# Designing a minibinder for a RelE/ParE family toxin

A tryptophan on a short strand, beside a pair of helices, marks the site of interest on this type II toxin-antitoxin system RelE/ParE family toxin from Bacteroidota.

Target sequence: MKVIWTKQAQIDYDLNIEYLLSEWSEKVAMNFINQVSLTIELLLINPYLYQQSDYQDIRKAFITKHISLFYKPETERIVLIRFWNNSSPTEDLSI

Starting binder, 63 residues: SKRRRAYAEAIKAVRRGVDFEEFLSILRRLIGDDDDDDDLEKKASKFYFAAKKNMKNYYFVND

The two are predicted to dock like this:
């Protein structure tokens, strides 16, 4: 089972870390990084663990209470689509 | 701050495959000479290994 990071997921990951470092703390940023690792490990065990989103074949996992992961389970891989800040306007979400 | 920006840049470099020595070198270069305390290396180690765990089986699509 492989984990595929789309370009947008890479960008989102980096921007969320930068935001957390800038506006919160190093500790909050490290917690985000660790929560991403934990969530991916859970998805490798059960790719269908989290509920469907409003987008076809895309599921939504909570990384922290403020940041969600949109991902797509596929036969031999998990595709990470977006790391989304739940406070951001929904109209800015593009999948 | 220079410190927070340095961490943001160093963490991105883990995706490119840098080892801990290079990670720490990036931090020292970007933070500058002000930060000689032993705590930097210890904190850098925690960040490096946390970030490296997310790179296991890491594949990315370039567009």
């Amino acid at each position: 089972m492989k984990v595929i990071w789309t370009k947008q997921a890479q960008i989102d990951y980096d921007l969320n870390i930068e935001y957390l470092l800038s506006e919160w703390s190093e500790k909050v940023a490290m917690n985000f990084i660790n929560q991403v690792s934990l969530t991916i490990e859970l998805l490798l065990i059960n790719p269908y663990l989290y509920q469907q989103s409003d987008y076809q074949d895309i599921r939504k996992a909570f990384i922290t209470k403020h940041i969600s992961l949109f991902y797509k389970p596929e036969t031999e891989r998990i595709v990470l689509i977006r790391f989304w800040n739940n406070s951001s306007p929904t109209e800015d979400l593009s999948i | 701050s220079k410190r927070r920006r340095a961490y943001a840049e160093a963490i991105k470099a883990v995706r490119r495959g840098v080892d801990f020595e290079e990670f720490l070198s990036i931090l020292r270069r970007l933070i500058g000479d002000d930060d000689d305390d032993d705590d930097l290396e210890k904190k850098a180690s925690k960040f490096y290994f946390a970030a490296k765990k997310n790179m296991k089986n890491y594949y990315f699509v370039n567009d």

All structures and outcomes here are computed predictions, plausible but untested by experiment. Each mutant makes two swaps in the incumbent, the best binder so far.

## A51->Q and Y59->R

Q: A51 in helix 3 grazes target Y13 and I33. Strand residue Y59 lies against target K2 and I4, pairing its backbone with V3 and W5. How do glutamine and arginine fare?

A: The pair is predicted to be neutral, so the incumbent stays. Q51 hydrogen-bonds to target Y13, while R59 loses steady contact. Gain and loss may cancel.

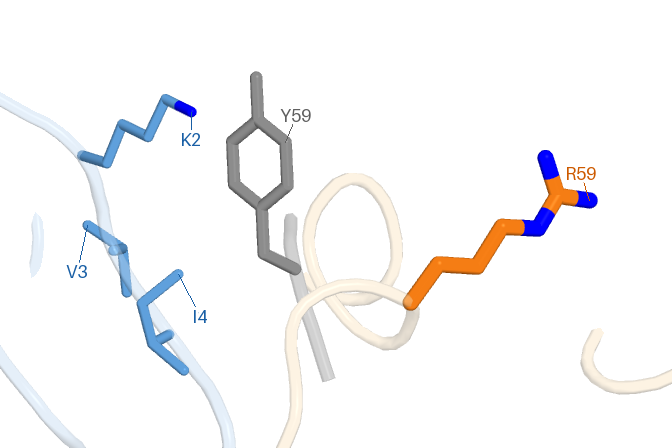
Y59->R, with the old side chain gray, the new one orange, and target K2, V3 and I4 blue. Dashes in these pictures mark polar contacts in a single prediction; the description keeps to bonds found in a majority of the models.

## F47->Q and V61->A

Q: F47 in helix 3 rests on target E26, M30 and I33, and loop residue V61 on target I4. What follows from glutamine and alanine?

A: The mutant comes out far behind in the prediction, with no reliable placement. Losing hydrophobic contact at either position could be responsible.

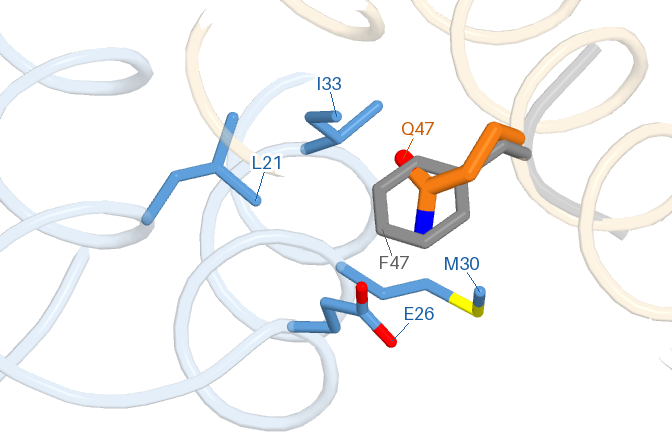
F47->Q, overlaid on the incumbent's pose, near target E26, M30 and I33.

## K12->Y and K43->H

Q: K12 in helix 1 touches target D14, and K43 in helix 3 forms a salt bridge with target E26. What if both lysines go?

A: The calculation disfavors this. Y12 hydrogen-bonds to target E18, but H43 finds no lasting partner. Removing positive charge probably suits this acidic surface poorly.

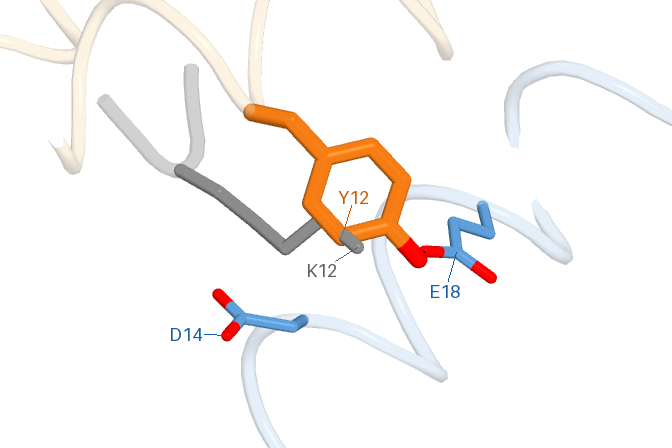
K12->Y beside target D14 and E18.

## I11->T and F47->R

Q: I11 in helix 1 meets target I17, while F47 covers target E26, M30 and I33. How do threonine and arginine compare?

A: They are predicted to be strongly deleterious. The binder's position is uncertain, but both swaps plausibly put polar groups against hydrophobic surface.

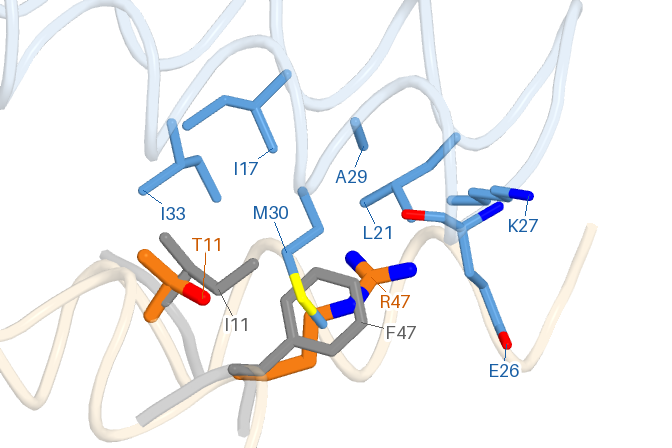
I11->T and F47->R, overlaid on the incumbent's pose, near target I17, M30 and I33.

## F47->Y and V61->M

Q: F47, against target E26, M30 and I33, gains a hydroxyl, and V61, against target I4, lengthens. What results?

A: The mutant is inferior by the score and cannot be placed with confidence. The hydroxyl may be costly to bury, though methionine could contribute.

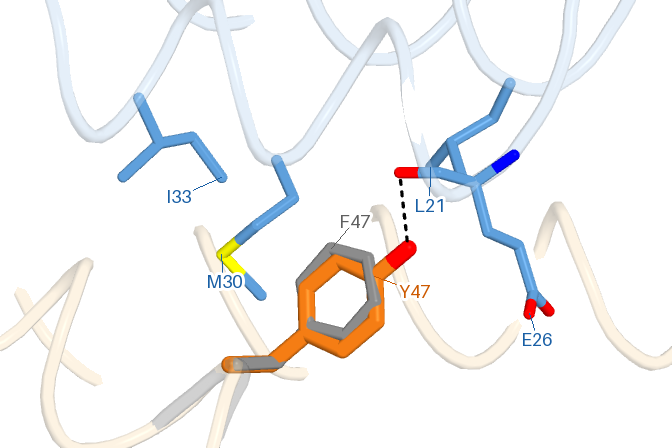
F47->Y near target L21, E26, M30 and I33.

## N54->T and Y58->A

Q: N54 in helix 3 hydrogen-bonds to target Y13 and the backbone of I33 and S37. Strand residue Y58 contacts target W5 and Q10. What do threonine and alanine bring?

A: This mutant comes out far ahead in the prediction and becomes the incumbent. T54 nestles among target W5, Y13, V36 and S37, A58 only skims V3 and W5, and binder M55 now reaches target Y13. Removing the bulky ring may let the binder settle closer, although either swap could matter.

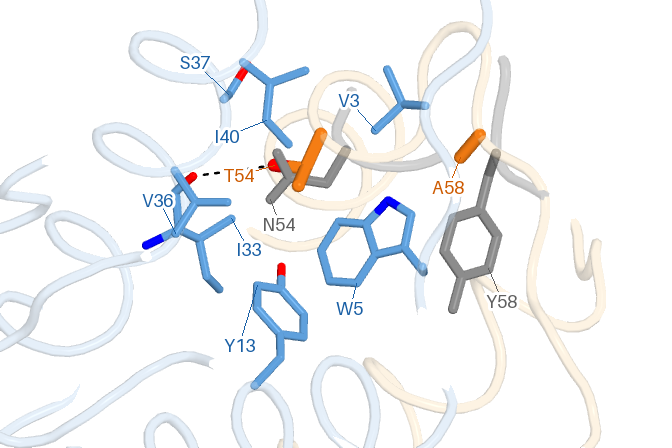
N54->T and Y58->A among target V3, W5, Y13, V36 and S37.

## F47->V and Y59->W

Q: F47 shrinks over target E26, M30 and I33, while Y59 grows over target K2 and I4. What is the effect?

A: The prediction is a tie, leaving the incumbent in place. V47 retains target M30, binder I11 reaches target I33, and W59 preserves the strand contacts. A smaller hydrophobic residue may suffice at 47.

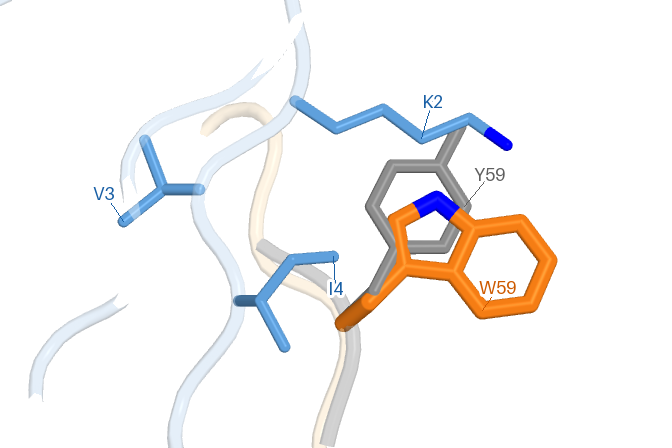
Y59->W alongside target K2, V3 and I4.

## F47->H and A50->M

Q: In helix 3, F47 touches target E26, M30 and I33, and A50 also meets I33. How do histidine and methionine perform?

A: Together they are predicted to be deleterious. H47 keeps only target M30, while M50 spreads over target M30, I33 and N34. Histidine's polarity or methionine's bulk may outweigh the added contact.

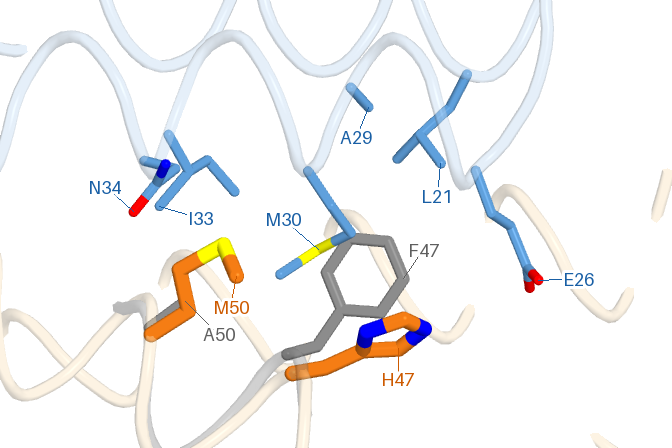
F47->H and A50->M facing target M30, I33 and N34.

## K12->R and F47->E

Q: K12, beside target D14, stays positive, while F47, on target E26, M30 and I33, turns negative. Where does this rank?

A: It is far inferior by the score, with no dependable pose. Glutamate probably mismatches the hydrophobic patch and repels target E26, though its effect is not separated from arginine's.

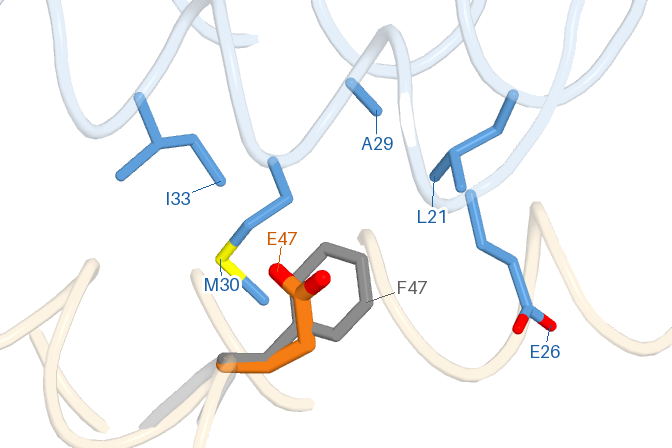
F47->E, overlaid on the incumbent's pose, near target E26, M30 and I33.

## Y7->L and V61->E

Q: Y7 in helix 1 now only brushes target L21 and E26. V61 touches target W5 and T6, with backbone hydrogen bonds to W5 and Q10. What do leucine and glutamate do?

A: The calculation favors them, making this the new incumbent. L7 sits against target L21 and E26, while E61 keeps the backbone bonds and contacts target I4 and T6. Leucine may fit the helical surface more snugly, but neither swap is tested alone.

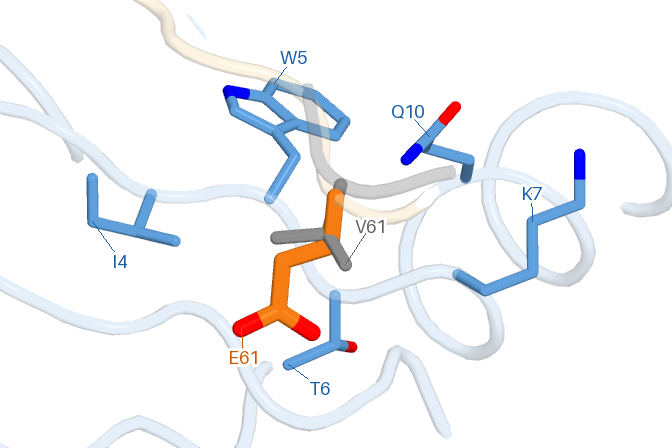
V61->E beside target I4, W5, T6 and Q10.

## T54->N and K56->R

Q: T54, among target W5, Y13, V36 and S37, reverts to asparagine. Loop residue K56, lacking a steady partner, becomes arginine. What happens?

A: The mutant is level by the score and is not kept. N54 regains its hydrogen bond to target Y13, binder M55 loses target W5 and Y13, and R56 stays unengaged. This hints that the earlier gain owed more to Y58->A.

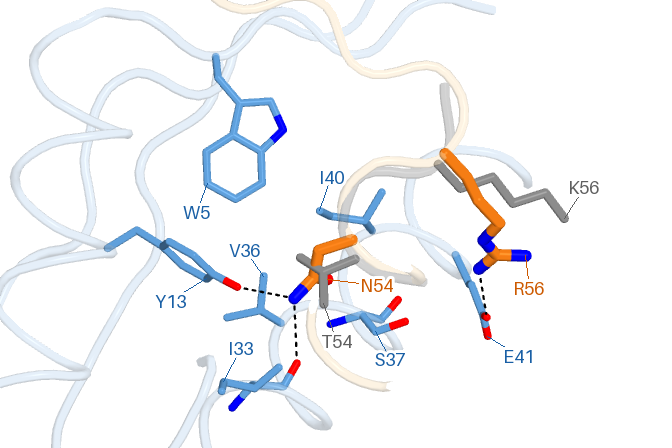
T54->N and K56->R with target W5, Y13, V36 and S37.

## A51->V and N62->P

Q: A51 scarcely reaches target Y13 and I33, and loop residue N62 grazes target K7. How do valine and proline compare?

A: They are predicted to be neutral, and the incumbent stands. V51 leans on target I33, while P62 remains marginal. Both positions seem peripheral.

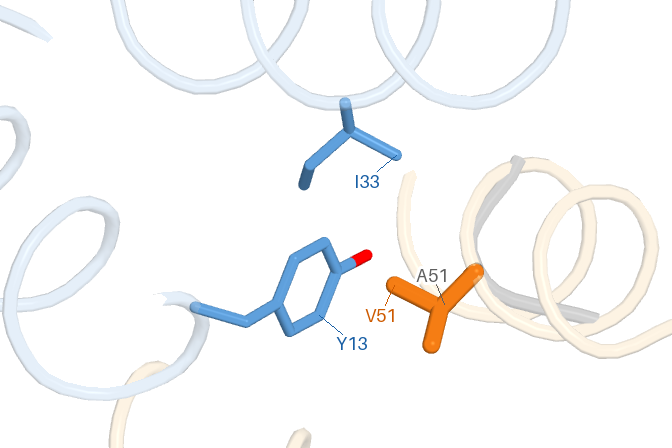
A51->V near target Y13 and I33.

## Y59->H and E61->A

Q: Y59 lies over target K2 and I4, and E61 over target I4 and T6. What comes of smaller side chains?

A: The calculation shows no clear preference, so the incumbent remains. H59 keeps its contacts, and A61 loses packing but holds its backbone bonds, which probably matter more.

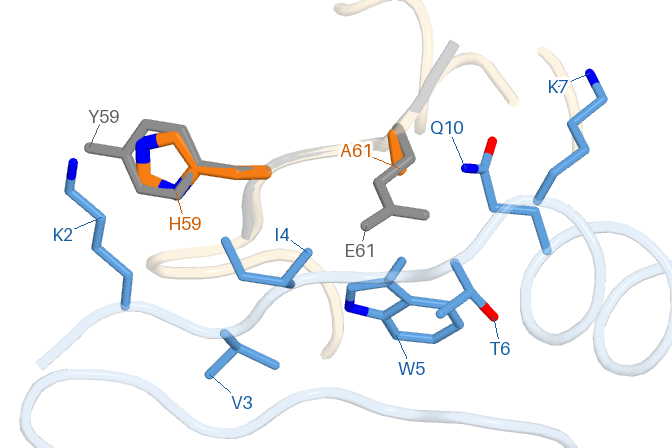
Y59->H and E61->A along target K2, I4, W5 and T6.

## T54->N and F60->Y

Q: T54, touching target W5, Y13, V36 and S37, again becomes asparagine. Strand residue F60, on target W5 and Q10, gains a hydroxyl. What is the outcome?

A: The mutant draws even in the prediction and is set aside. N54 hydrogen-bonds to target Y13 and S37, perhaps offsetting lost packing by binder M55. Y60 keeps the same partners.

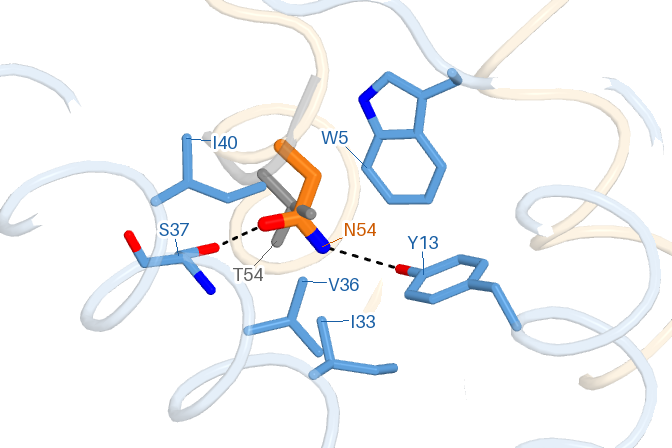
T54->N amid target W5, Y13, V36 and S37.

## A8->K and E61->R

Q: A8 in helix 1 touches target E18, and E61 touches target I4 and T6. What if both turn positive?

A: The predicted effect is neutral, and neither swap is kept. K8 forms a salt bridge with target E18, and R61 retains the backbone bonds. Competition from water may limit the bridge's value.

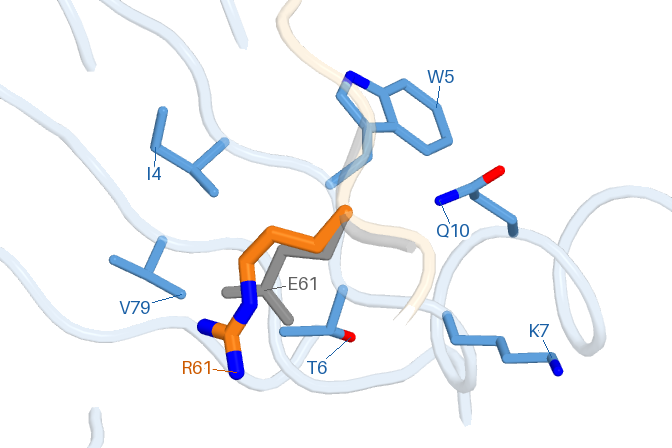
E61->R beside target I4, W5, T6 and Q10.

## M55->L and Y59->D

Q: M55 in helix 3 rests on target W5 and Y13, and Y59 on target K2 and I4. How do leucine and aspartate fare?

A: They are about equal by the score, so the incumbent holds. L55 loses target Y13, while D59 keeps the strand pairing and adds a salt bridge to target K2, possibly in compensation.

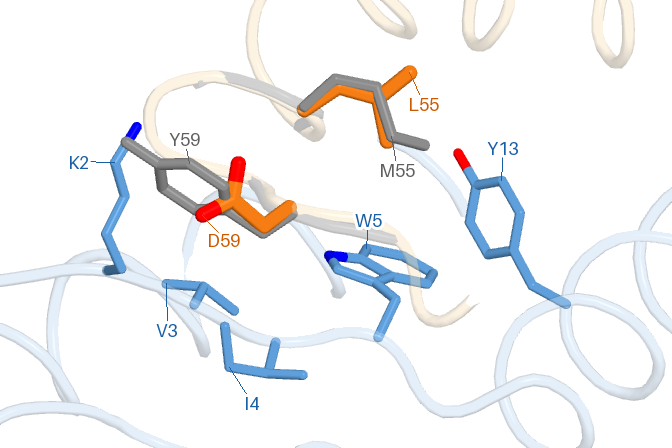
M55->L and Y59->D near target K2, I4, W5 and Y13.

## What this target wants from a binder

The best design carries Y7->L, N54->T, Y58->A and V61->E. It comes out far ahead of the start in the prediction, with a confidently modelled interface.

Final sequence: SKRRRALAEAIKAVRRGVDFEEFLSILRRLIGDDDDDDDLEKKASKFYFAAKKTMKNAYFEND

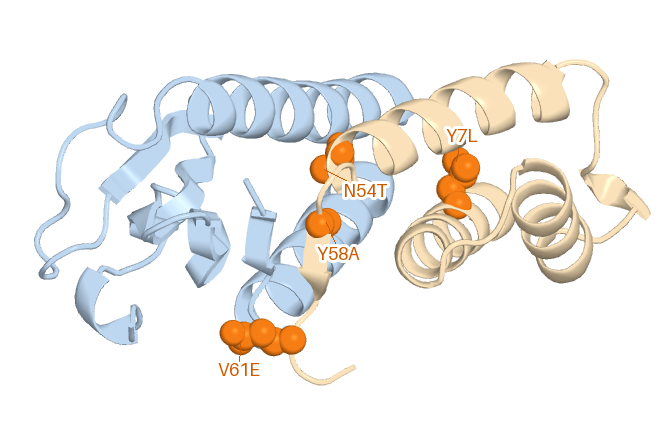
The final complex, with the target pale blue, the binder pale orange and the changed side chains as orange spheres.

Because swaps came in pairs, preferences at single positions are inferences. Against the target's helices, the predictions favor hydrophobic binder residues: leucine at 7 on target L21, isoleucine at 11 on target I17, and phenylalanine or valine at 47 by target M30. They also favor retaining positive charge opposite target D14 and E26, supplied by binder K12, R15 and K43.

Around target W5, they favor a small residue at binder position 58, with threonine or asparagine at 54, methionine or leucine at 55, and an aromatic ring at 60. Positions 59 and 61 hold the target's strand through their backbones and accept varied side chains.

The main thing to avoid is a polar or charged group at binder position 47. Every mutant carrying one is disfavored by the calculation, most heavily those with glutamine, arginine or glutamate.